Scientist: The target is a VapC family toxin from a type II toxin-antitoxin system of a Bacillota bacterium: MIFVDTSALVAMADRSDYYHVPAADYLRSLTIAAGGLVITEYVLDYVLDETFTRLRLTIGHSPAAAFGNAIMTSNLYTVVNVDARIFRLAWGWFKKYDDKDFSFTDCTSFVVMKALKLEKAFTFDRHFAQAGFACCPGNDMG

The starting binder is a nanobody: QVQLQESGGGLVQPGGSLRLSCAASGTRSRFPVMGWYRQAPGKERELVASIDRRGITDYAESVEGRFTISRDNVKNTLYLQMNSLKPEDTAMYYCRDLNTRSWGQGTQVTVSS

Backbone model:
């Protein structure tokens, strides 16, 4: 299983994103069992809002809606709910690492990764490395 | 970039109530985790209350049962209802977007007899 971050999903959804090609290539290289792509509901909600904003202004709503539907119907994704327990633990991360500028969404992702013992994130966000996780793909394009 | 503007502060007697508002604007304001902080003279800024998009809340022990955080996602506005105010609640109150870590300008609350 691998955690999938907002930056990777946005890069996948938007062909004009700087990271689109490396994101698509990395996803294509993966052999993932059912439910092997882990995201949180915060990640999904953020990605859908961001892709609607980007794509609505350039090419319309249909591609963003198609991307969201593909995630929702795919057997490859596990969507983890951010319940009160995960929220409280994320708050601990947020306060403890104030100097790292982690978003609260990132903190919920880190809590889920620790709980599931995931060491790798599909991400282009340096915050995941700062939190002690391996960022994939391994070639940092940033 | 998120823009935050607080209002509703003022002078109130002990035991009184105030309702603070924070108007948020910006490209990602629809899904922020939001918080109210306060800073009393000579003290560090402290978190008072937080709320996520779904309405799940957390409160500092010093205000639990007296303060209520809420949000209106249509107006993109954050509220803090402050009841049973004490002189110790005197502070500058700030709203904050916890995803961007952005601060508002603050609104003064003074509880004095």
């Amino acid at each position: 299983m691998i955690f999938v971050d907002t930056s990777a999903l946005v890069a996948m959804a938007d062909r004009s994103d700087y990271y689109h090609v490396p994101a698509a290539d990395y996803l294509r290289s993966l052999t993932i069992a059912a439910g092997g792509l882990v995201i949180t509901e915060y990640v999904l909600d953020y990605v859908l809002d961001e892709t609607f904003t980007r794509l609505r202004l350039t090419i319309g709503h249909s591609p963003a809606a198609a991307f969201g539907n593909a995630i929702m119907t795919s057997n490859l994704y596990t969507v983890v709910n951010v319940d009160a327990r995960i929220f409280r633990l994320a708050w601990g991360w947020f306060k403890k690492y104030d100097d790292k500028d982690f978003s609260f969404t990132d903190c919920t992702s880190f809590v889920v990764m620790k709980a599931l013992k995931l060491e790798k994130a599909f991400t282009f966000d340096r915050h995941f490395a700062q939190a002690g996780f391996a960022c994939c793909p391994g070639n940092d394009m940033g | 970039q998120v823009q935050l503007q607080e209002s509703g502060g003022g002078l109130v007697q002990p035991g009184g109530s105030l309702r603070l508002s924070c108007a948020a604007s910006g490209t990602r304001s629809r899904f922020p985790v939001m918080g109210w902080y306060r800073q009393a003279p000579g003290k560090e800024r402290e978190l008072v209350a937080s709320i996520d998009r779904r309405g799940i809340t957390d409160y500092a022990e010093s205000v639990e049962g007296r303060f209520t955080i809420s949000r209106d996602n249509v107006k993109n506005t954050l509220y803090l209802q402050m009841n049973s105010l004490k002189p110790e609640d005197t502070a500058m109150y700030y709203c904050r977007d916890l995803n961007t870590r952005s601060w508002g300008q603050g609104t003064q609350v003074t509880v004095s007899s």

How does it sit?

Colleague: All structures and binding effects here are computed, not measured. Numbering runs sequentially along each chain, without an antibody scheme. The binder's Val33, Leu47 and Leu98 cover an aromatic patch on the target's helices: Tyr42, Phe87, Trp91, Phe94 and Phe104. Around it, arginines from all three CDR loops pair with the target's acidic residues.

Scientist: True or false: in round one, Thr27Asn with Asp52Phe weakens binding.

Colleague: True, binding is predicted to weaken, and the pose becomes uncertain. Thr27 in CDR1 has no steady contact, while Asp52 in CDR2 hydrogen-bonds to the target's Tyr42. Phenylalanine cannot make that bond, but neither swap is tested alone.

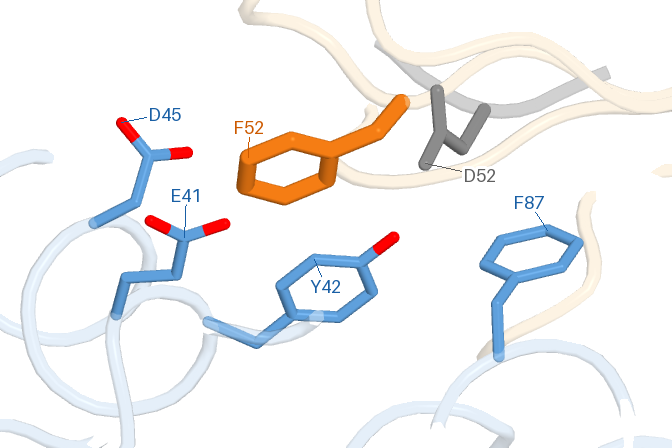
Asp52Phe near the target's Glu41, Tyr42, Asp45 and Phe87, with the old side chain gray, the new one orange and target residues blue. Here and below, any dashes link polar atoms that lie close in one sampled model; only those that persist from model to model count as bonds in the text.

Scientist: How would Phe31His change engagement?

Colleague: It weakens predicted engagement and leaves no reliable pose. Phe31 in CDR1 has no steady hold on the target, so the contacts don't explain this.

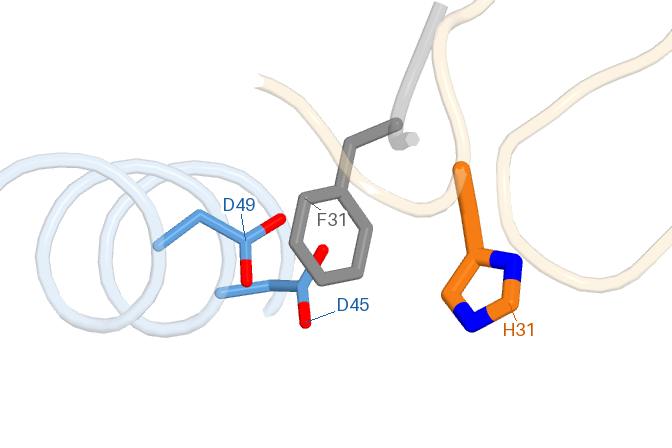
Phe31His near the target's Asp45 and Asp49.

Scientist: What's the likely effect of Asn99Pro?

Colleague: Likely a loss, with the placement in doubt. Asn99 in CDR3 rests on the target's Ser103 and hydrogen-bonds to Thr105 and the backbone of Phe104 and Thr105. Proline has no amide side chain, which probably costs those bonds.

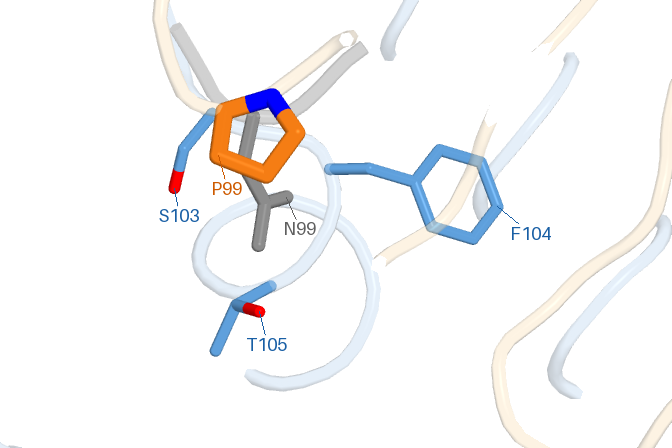
Asn99Pro, overlaid on the earlier pose, with the target's Ser103, Phe104 and Thr105.

Scientist: True or false: Leu98Phe makes a weaker binder.

Colleague: True, as modelled, and no clear pose emerges. Leu98 in CDR3 nestles among the target's Trp91, Phe94 and Phe104, bonding backbone to backbone with Phe104. A rigid ring may not fit there.

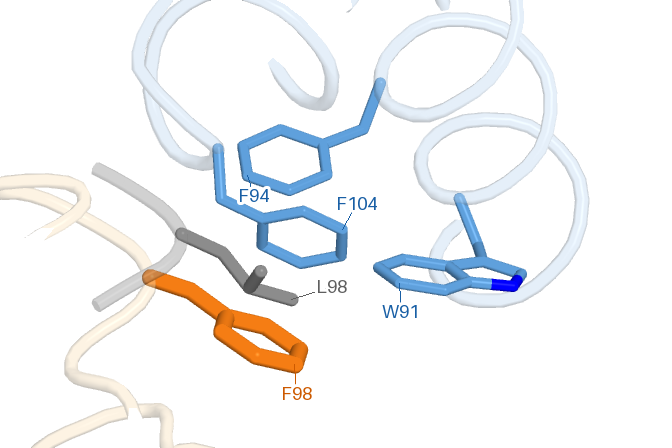
Leu98Phe with the target's Trp91, Phe94 and Phe104.

Scientist: How would Arg30Ser change engagement?

Colleague: It strengthens predicted engagement and becomes the current lead. Arg30 in CDR1 forms a salt bridge with the target's Asp49; serine instead lies against Asp49 and hydrogen-bonds to Asp45. The binder's Ser29, Ser50 and Ile56 gain contacts with Asp49, Trp91 and Asp83 respectively, so the shorter side chain may allow closer seating.

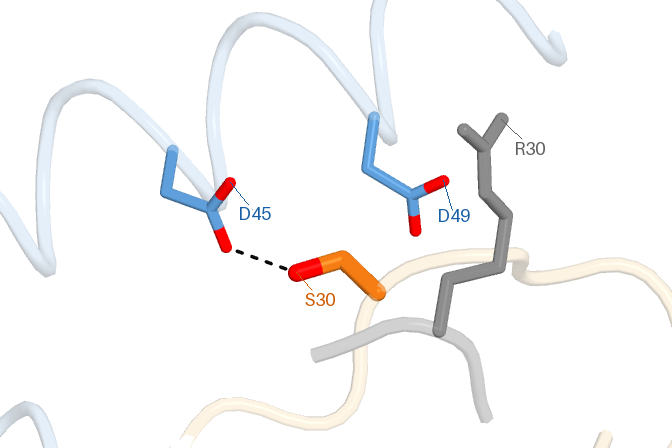
Arg30Ser with the target's Asp45 and Asp49.

Scientist: What's the likely effect of Asn99Thr with Arg101Tyr?

Colleague: Likely a large loss against the current lead, without a dependable pose. Besides Asn99's hydrogen bonds, this puts at risk the salt bridges from CDR3's Arg101 to the target's Asp98 and Asp101, which neutral tyrosine cannot form. Either swap could be responsible.

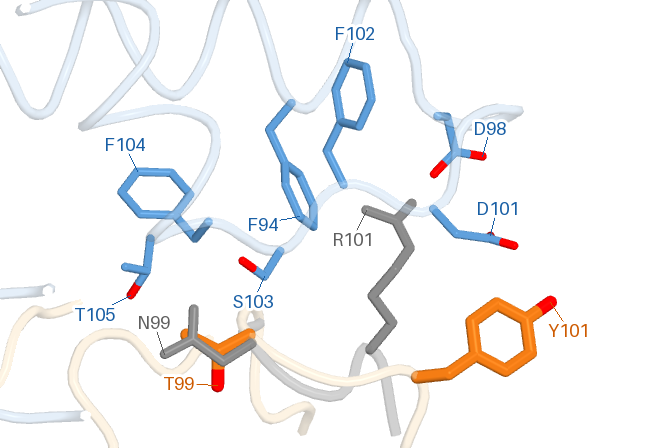
Asn99Thr and Arg101Tyr, overlaid on the earlier pose, with the target's Asp98, Asp101, Phe104 and Thr105.

Scientist: True or false: Arg28Tyr weakens binding.

Colleague: True, predicted binding falls sharply and the pose is unresolved. Arg28 in CDR1 leans on and hydrogen-bonds to the target's Tyr46, and pairs with Asp49 and Glu50. Tyrosine offers packing but no positive charge, which this acidic spot seems to need.

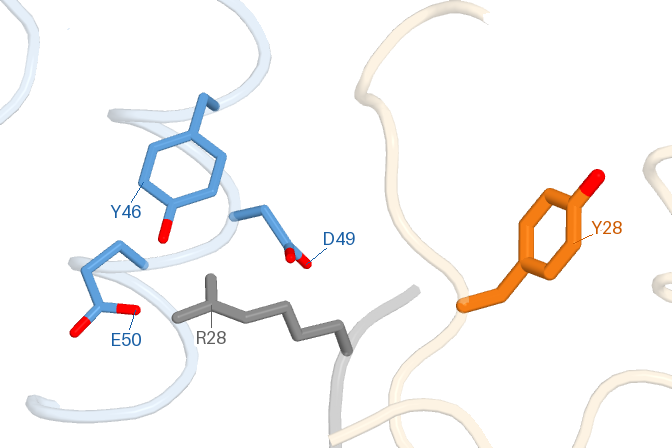
Arg28Tyr, overlaid on the earlier pose, with the target's Tyr46, Asp49 and Glu50.

Scientist: How would Arg28Met change engagement?

Colleague: It greatly weakens modelled engagement, again with uncertain placement. Methionine is long and flexible like arginine but makes no salt bridges, which again suggests the charged tip matters.

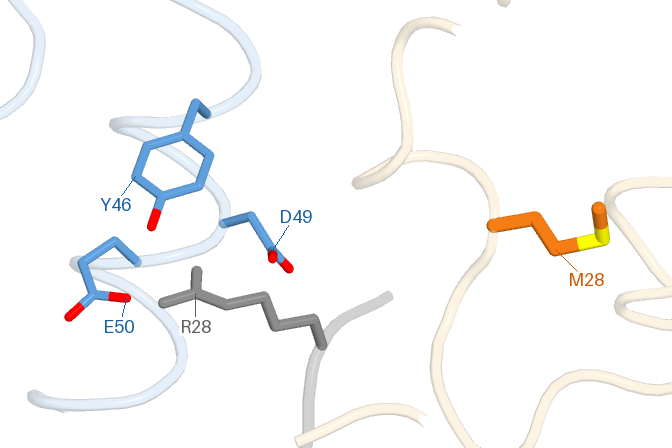
Arg28Met, overlaid on the earlier pose, with the target's Tyr46, Asp49 and Glu50.

Scientist: What's the likely effect of Leu98Arg?

Colleague: Likely a large loss, with no trustworthy pose. Arginine would put a long, charged side chain among the target's aromatic rings. Taken with phenylalanine, this suggests the site prefers leucine's shape as well as its hydrophobicity.

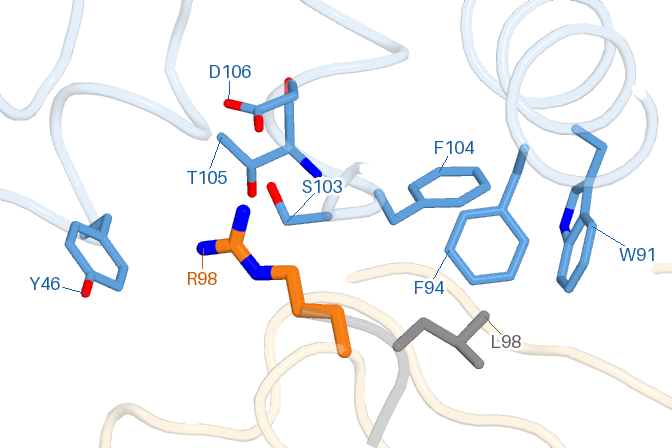
Leu98Arg, overlaid on the earlier pose, with target residues including Trp91, Phe94 and Phe104.

Scientist: True or false: Met34Leu makes a weaker binder.

Colleague: False, it is predicted to bind more strongly and joins Ser30 in the current lead. Neither side chain at this CDR1 position steadily touches the target, so any benefit is presumably indirect.

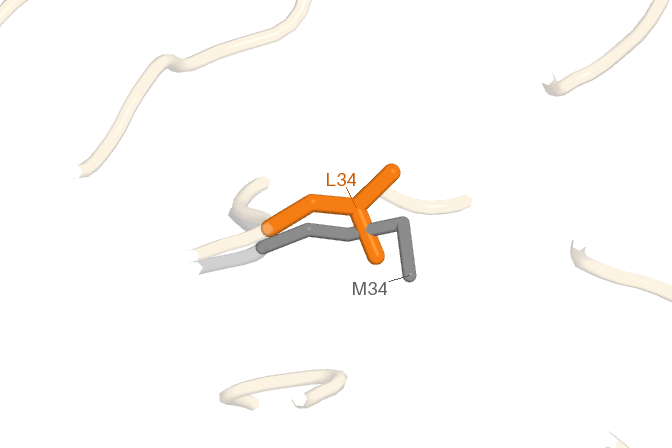
Met34Leu, with no target residue close enough to draw.

Scientist: How would Arg28Met change engagement with Leu34 in place?

Colleague: Predicted engagement again weakens greatly, and the pose is doubtful. Here Arg28 lies against the target's Tyr46 and pairs only with Asp49, yet methionine apparently still cannot stand in for it.

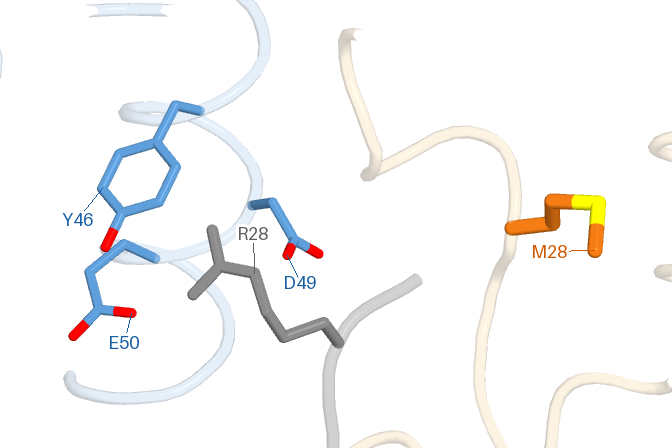
Arg28Met in the Leu34 design, overlaid on the earlier pose, with the target's Tyr46, Asp49 and Glu50.

Scientist: What's the likely effect of Ser50Ala?

Colleague: Likely a gain, and it enters the current lead. Ser50 in CDR2 touches and hydrogen-bonds to the target's Trp91; alanine gives up the bond but packs against both Phe87 and Trp91. The binder's Asp58 gains contact with those rings and a salt bridge to Arg88, while Leu98 loses touch with Trp91. A methyl group may suit this aromatic surface better than a hydroxyl.

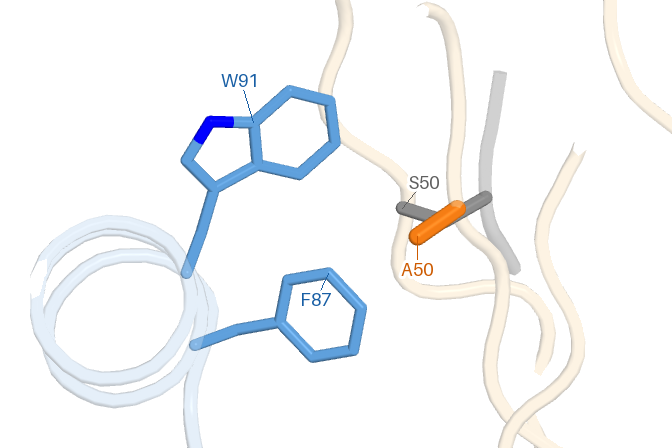
Ser50Ala with the target's Phe87 and Trp91.

Scientist: True or false: Val33Ala with Ile56Tyr weakens binding.

Colleague: True, by prediction. Val33 in CDR1 touches the target's Tyr42, Phe87 and Phe104, whereas alanine reaches only Phe104. In CDR2, Tyr56 keeps isoleucine's contacts with Ala84 and Phe87 and adds Asp83. Other contacts shift both ways, with the binder's Ala50 and Asp58 leaving Phe87. Thinner cover over that ring may be the cost, but the swaps can't be separated.

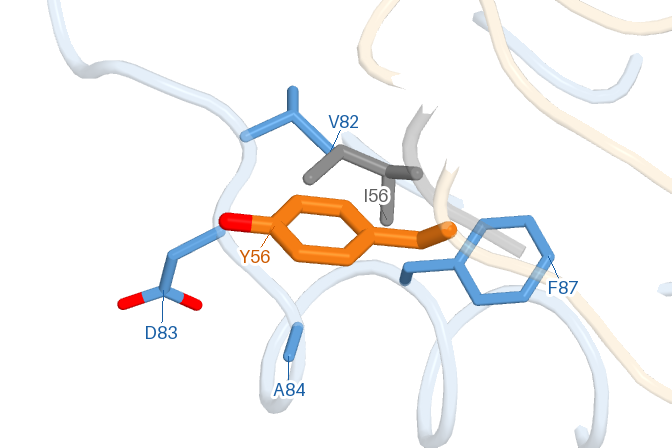
Ile56Tyr with the target's Val82, Asp83, Ala84 and Phe87.

Scientist: How would Asn99Ser change engagement?

Colleague: It weakens computed engagement severely, with no settled pose. Serine is polar but shorter, and probably cannot reproduce asparagine's bonds to the target's Phe104 and Thr105. Proline and threonine also lack that amide.

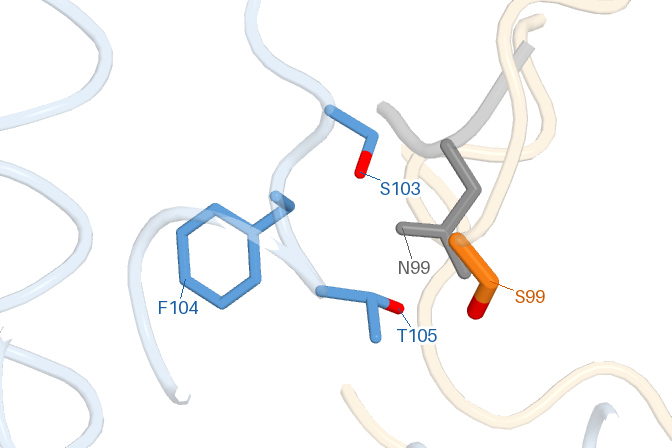
Asn99Ser with the target's Ser103, Phe104 and Thr105.

Scientist: What's the likely effect of Pro32Ile with Asp58Ala?

Colleague: Likely a gain, so both join the current lead. Pro32 in CDR1 has no steady contact, but isoleucine packs against the target's Tyr42, Asp45 and Tyr46. In CDR2, Ala58 stays on Phe87 and Trp91 while giving up the Arg88 salt bridge. The framework's Leu47 reaches the target's Phe94, and CDR3 sheds some contacts, including Arg96's bridge to the target's Asp98. Added nonpolar packing may outweigh those losses, though neither swap earns the credit alone.

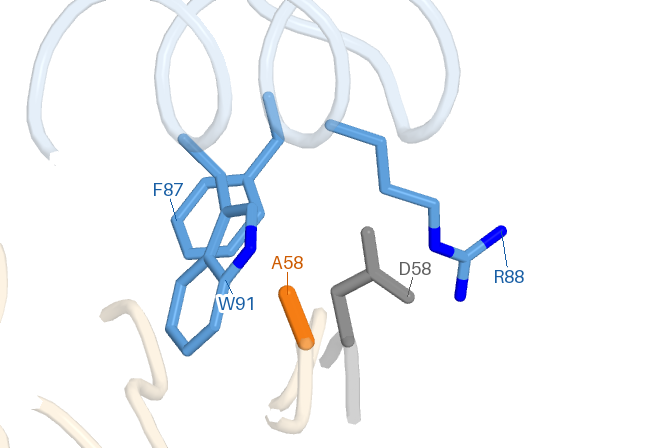
Asp58Ala with the target's Phe87, Arg88 and Trp91.

Scientist: True or false: Ser29Lys makes a weaker binder.

Colleague: False; predicted binding barely shifts, and the current lead stays. Ser29 in CDR1 only grazes the target's Asp49. Lysine hydrogen-bonds to it through the backbone but forms no salt bridge, so its charge seems to go unused.

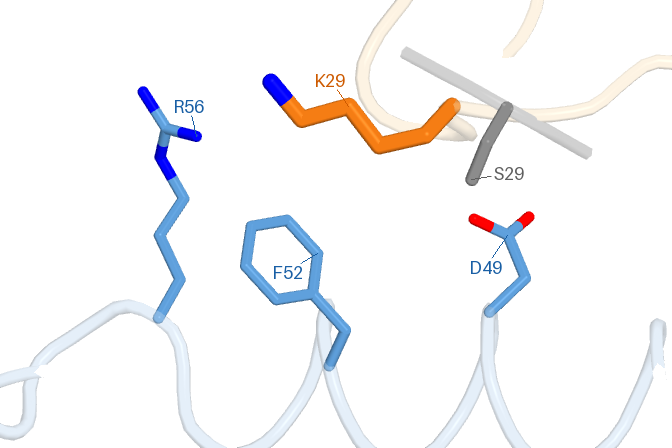
Ser29Lys near the target's Asp49, Phe52 and Arg56.

Scientist: Which design is best overall?

Colleague: The one carrying Arg30Ser, Pro32Ile, Met34Leu, Ser50Ala and Asp58Ala. It has a confidently modelled interface and is predicted to bind far better than the start: QVQLQESGGGLVQPGGSLRLSCAASGTRSSFIVLGWYRQAPGKERELVAAIDRRGITAYAESVEGRFTISRDNVKNTLYLQMNSLKPEDTAMYYCRDLNTRSWGQGTQVTVSS

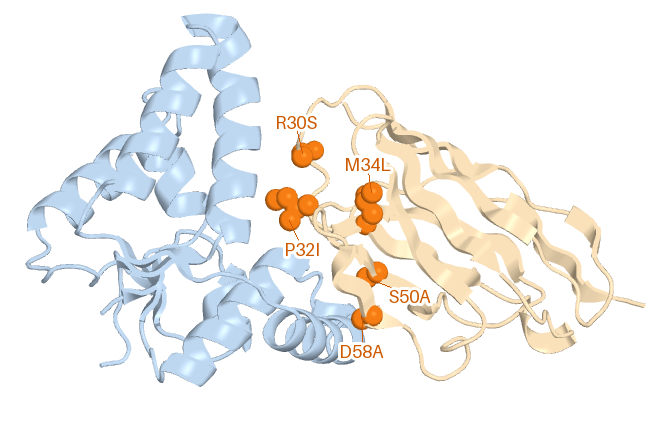
The final complex, with the target pale blue, the binder pale orange and side chains that differ from the start as orange spheres.

Scientist: So what does this target want from a binder?

Colleague: The predictions favor nonpolar side chains over its aromatic patch: the binder's Ile32 and Val33 on Tyr42, Ala50, Ile56 and Ala58 around Phe87, Leu47 on Trp91, and Leu98 on Phe94 and Phe104. They favor Asn99's amide at Thr105 and a small serine at position 30.

The favored design also keeps Asp52's hydrogen bond to Tyr42, and pairs Arg53, Arg54 and Arg101 with the target's Asp45, Glu41 and Asp101, though none of these is tested alone. Away from steady contact, the predictions prefer Phe31 and Leu34.

They argue against a ring or a charge at position 98, replacing Asn99, or removing Arg28's charge, although that arginine shows no steady contact in the final model. Not every salt bridge appears worth keeping: those from positions 30 and 58 both disappear in rounds where predicted binding improves.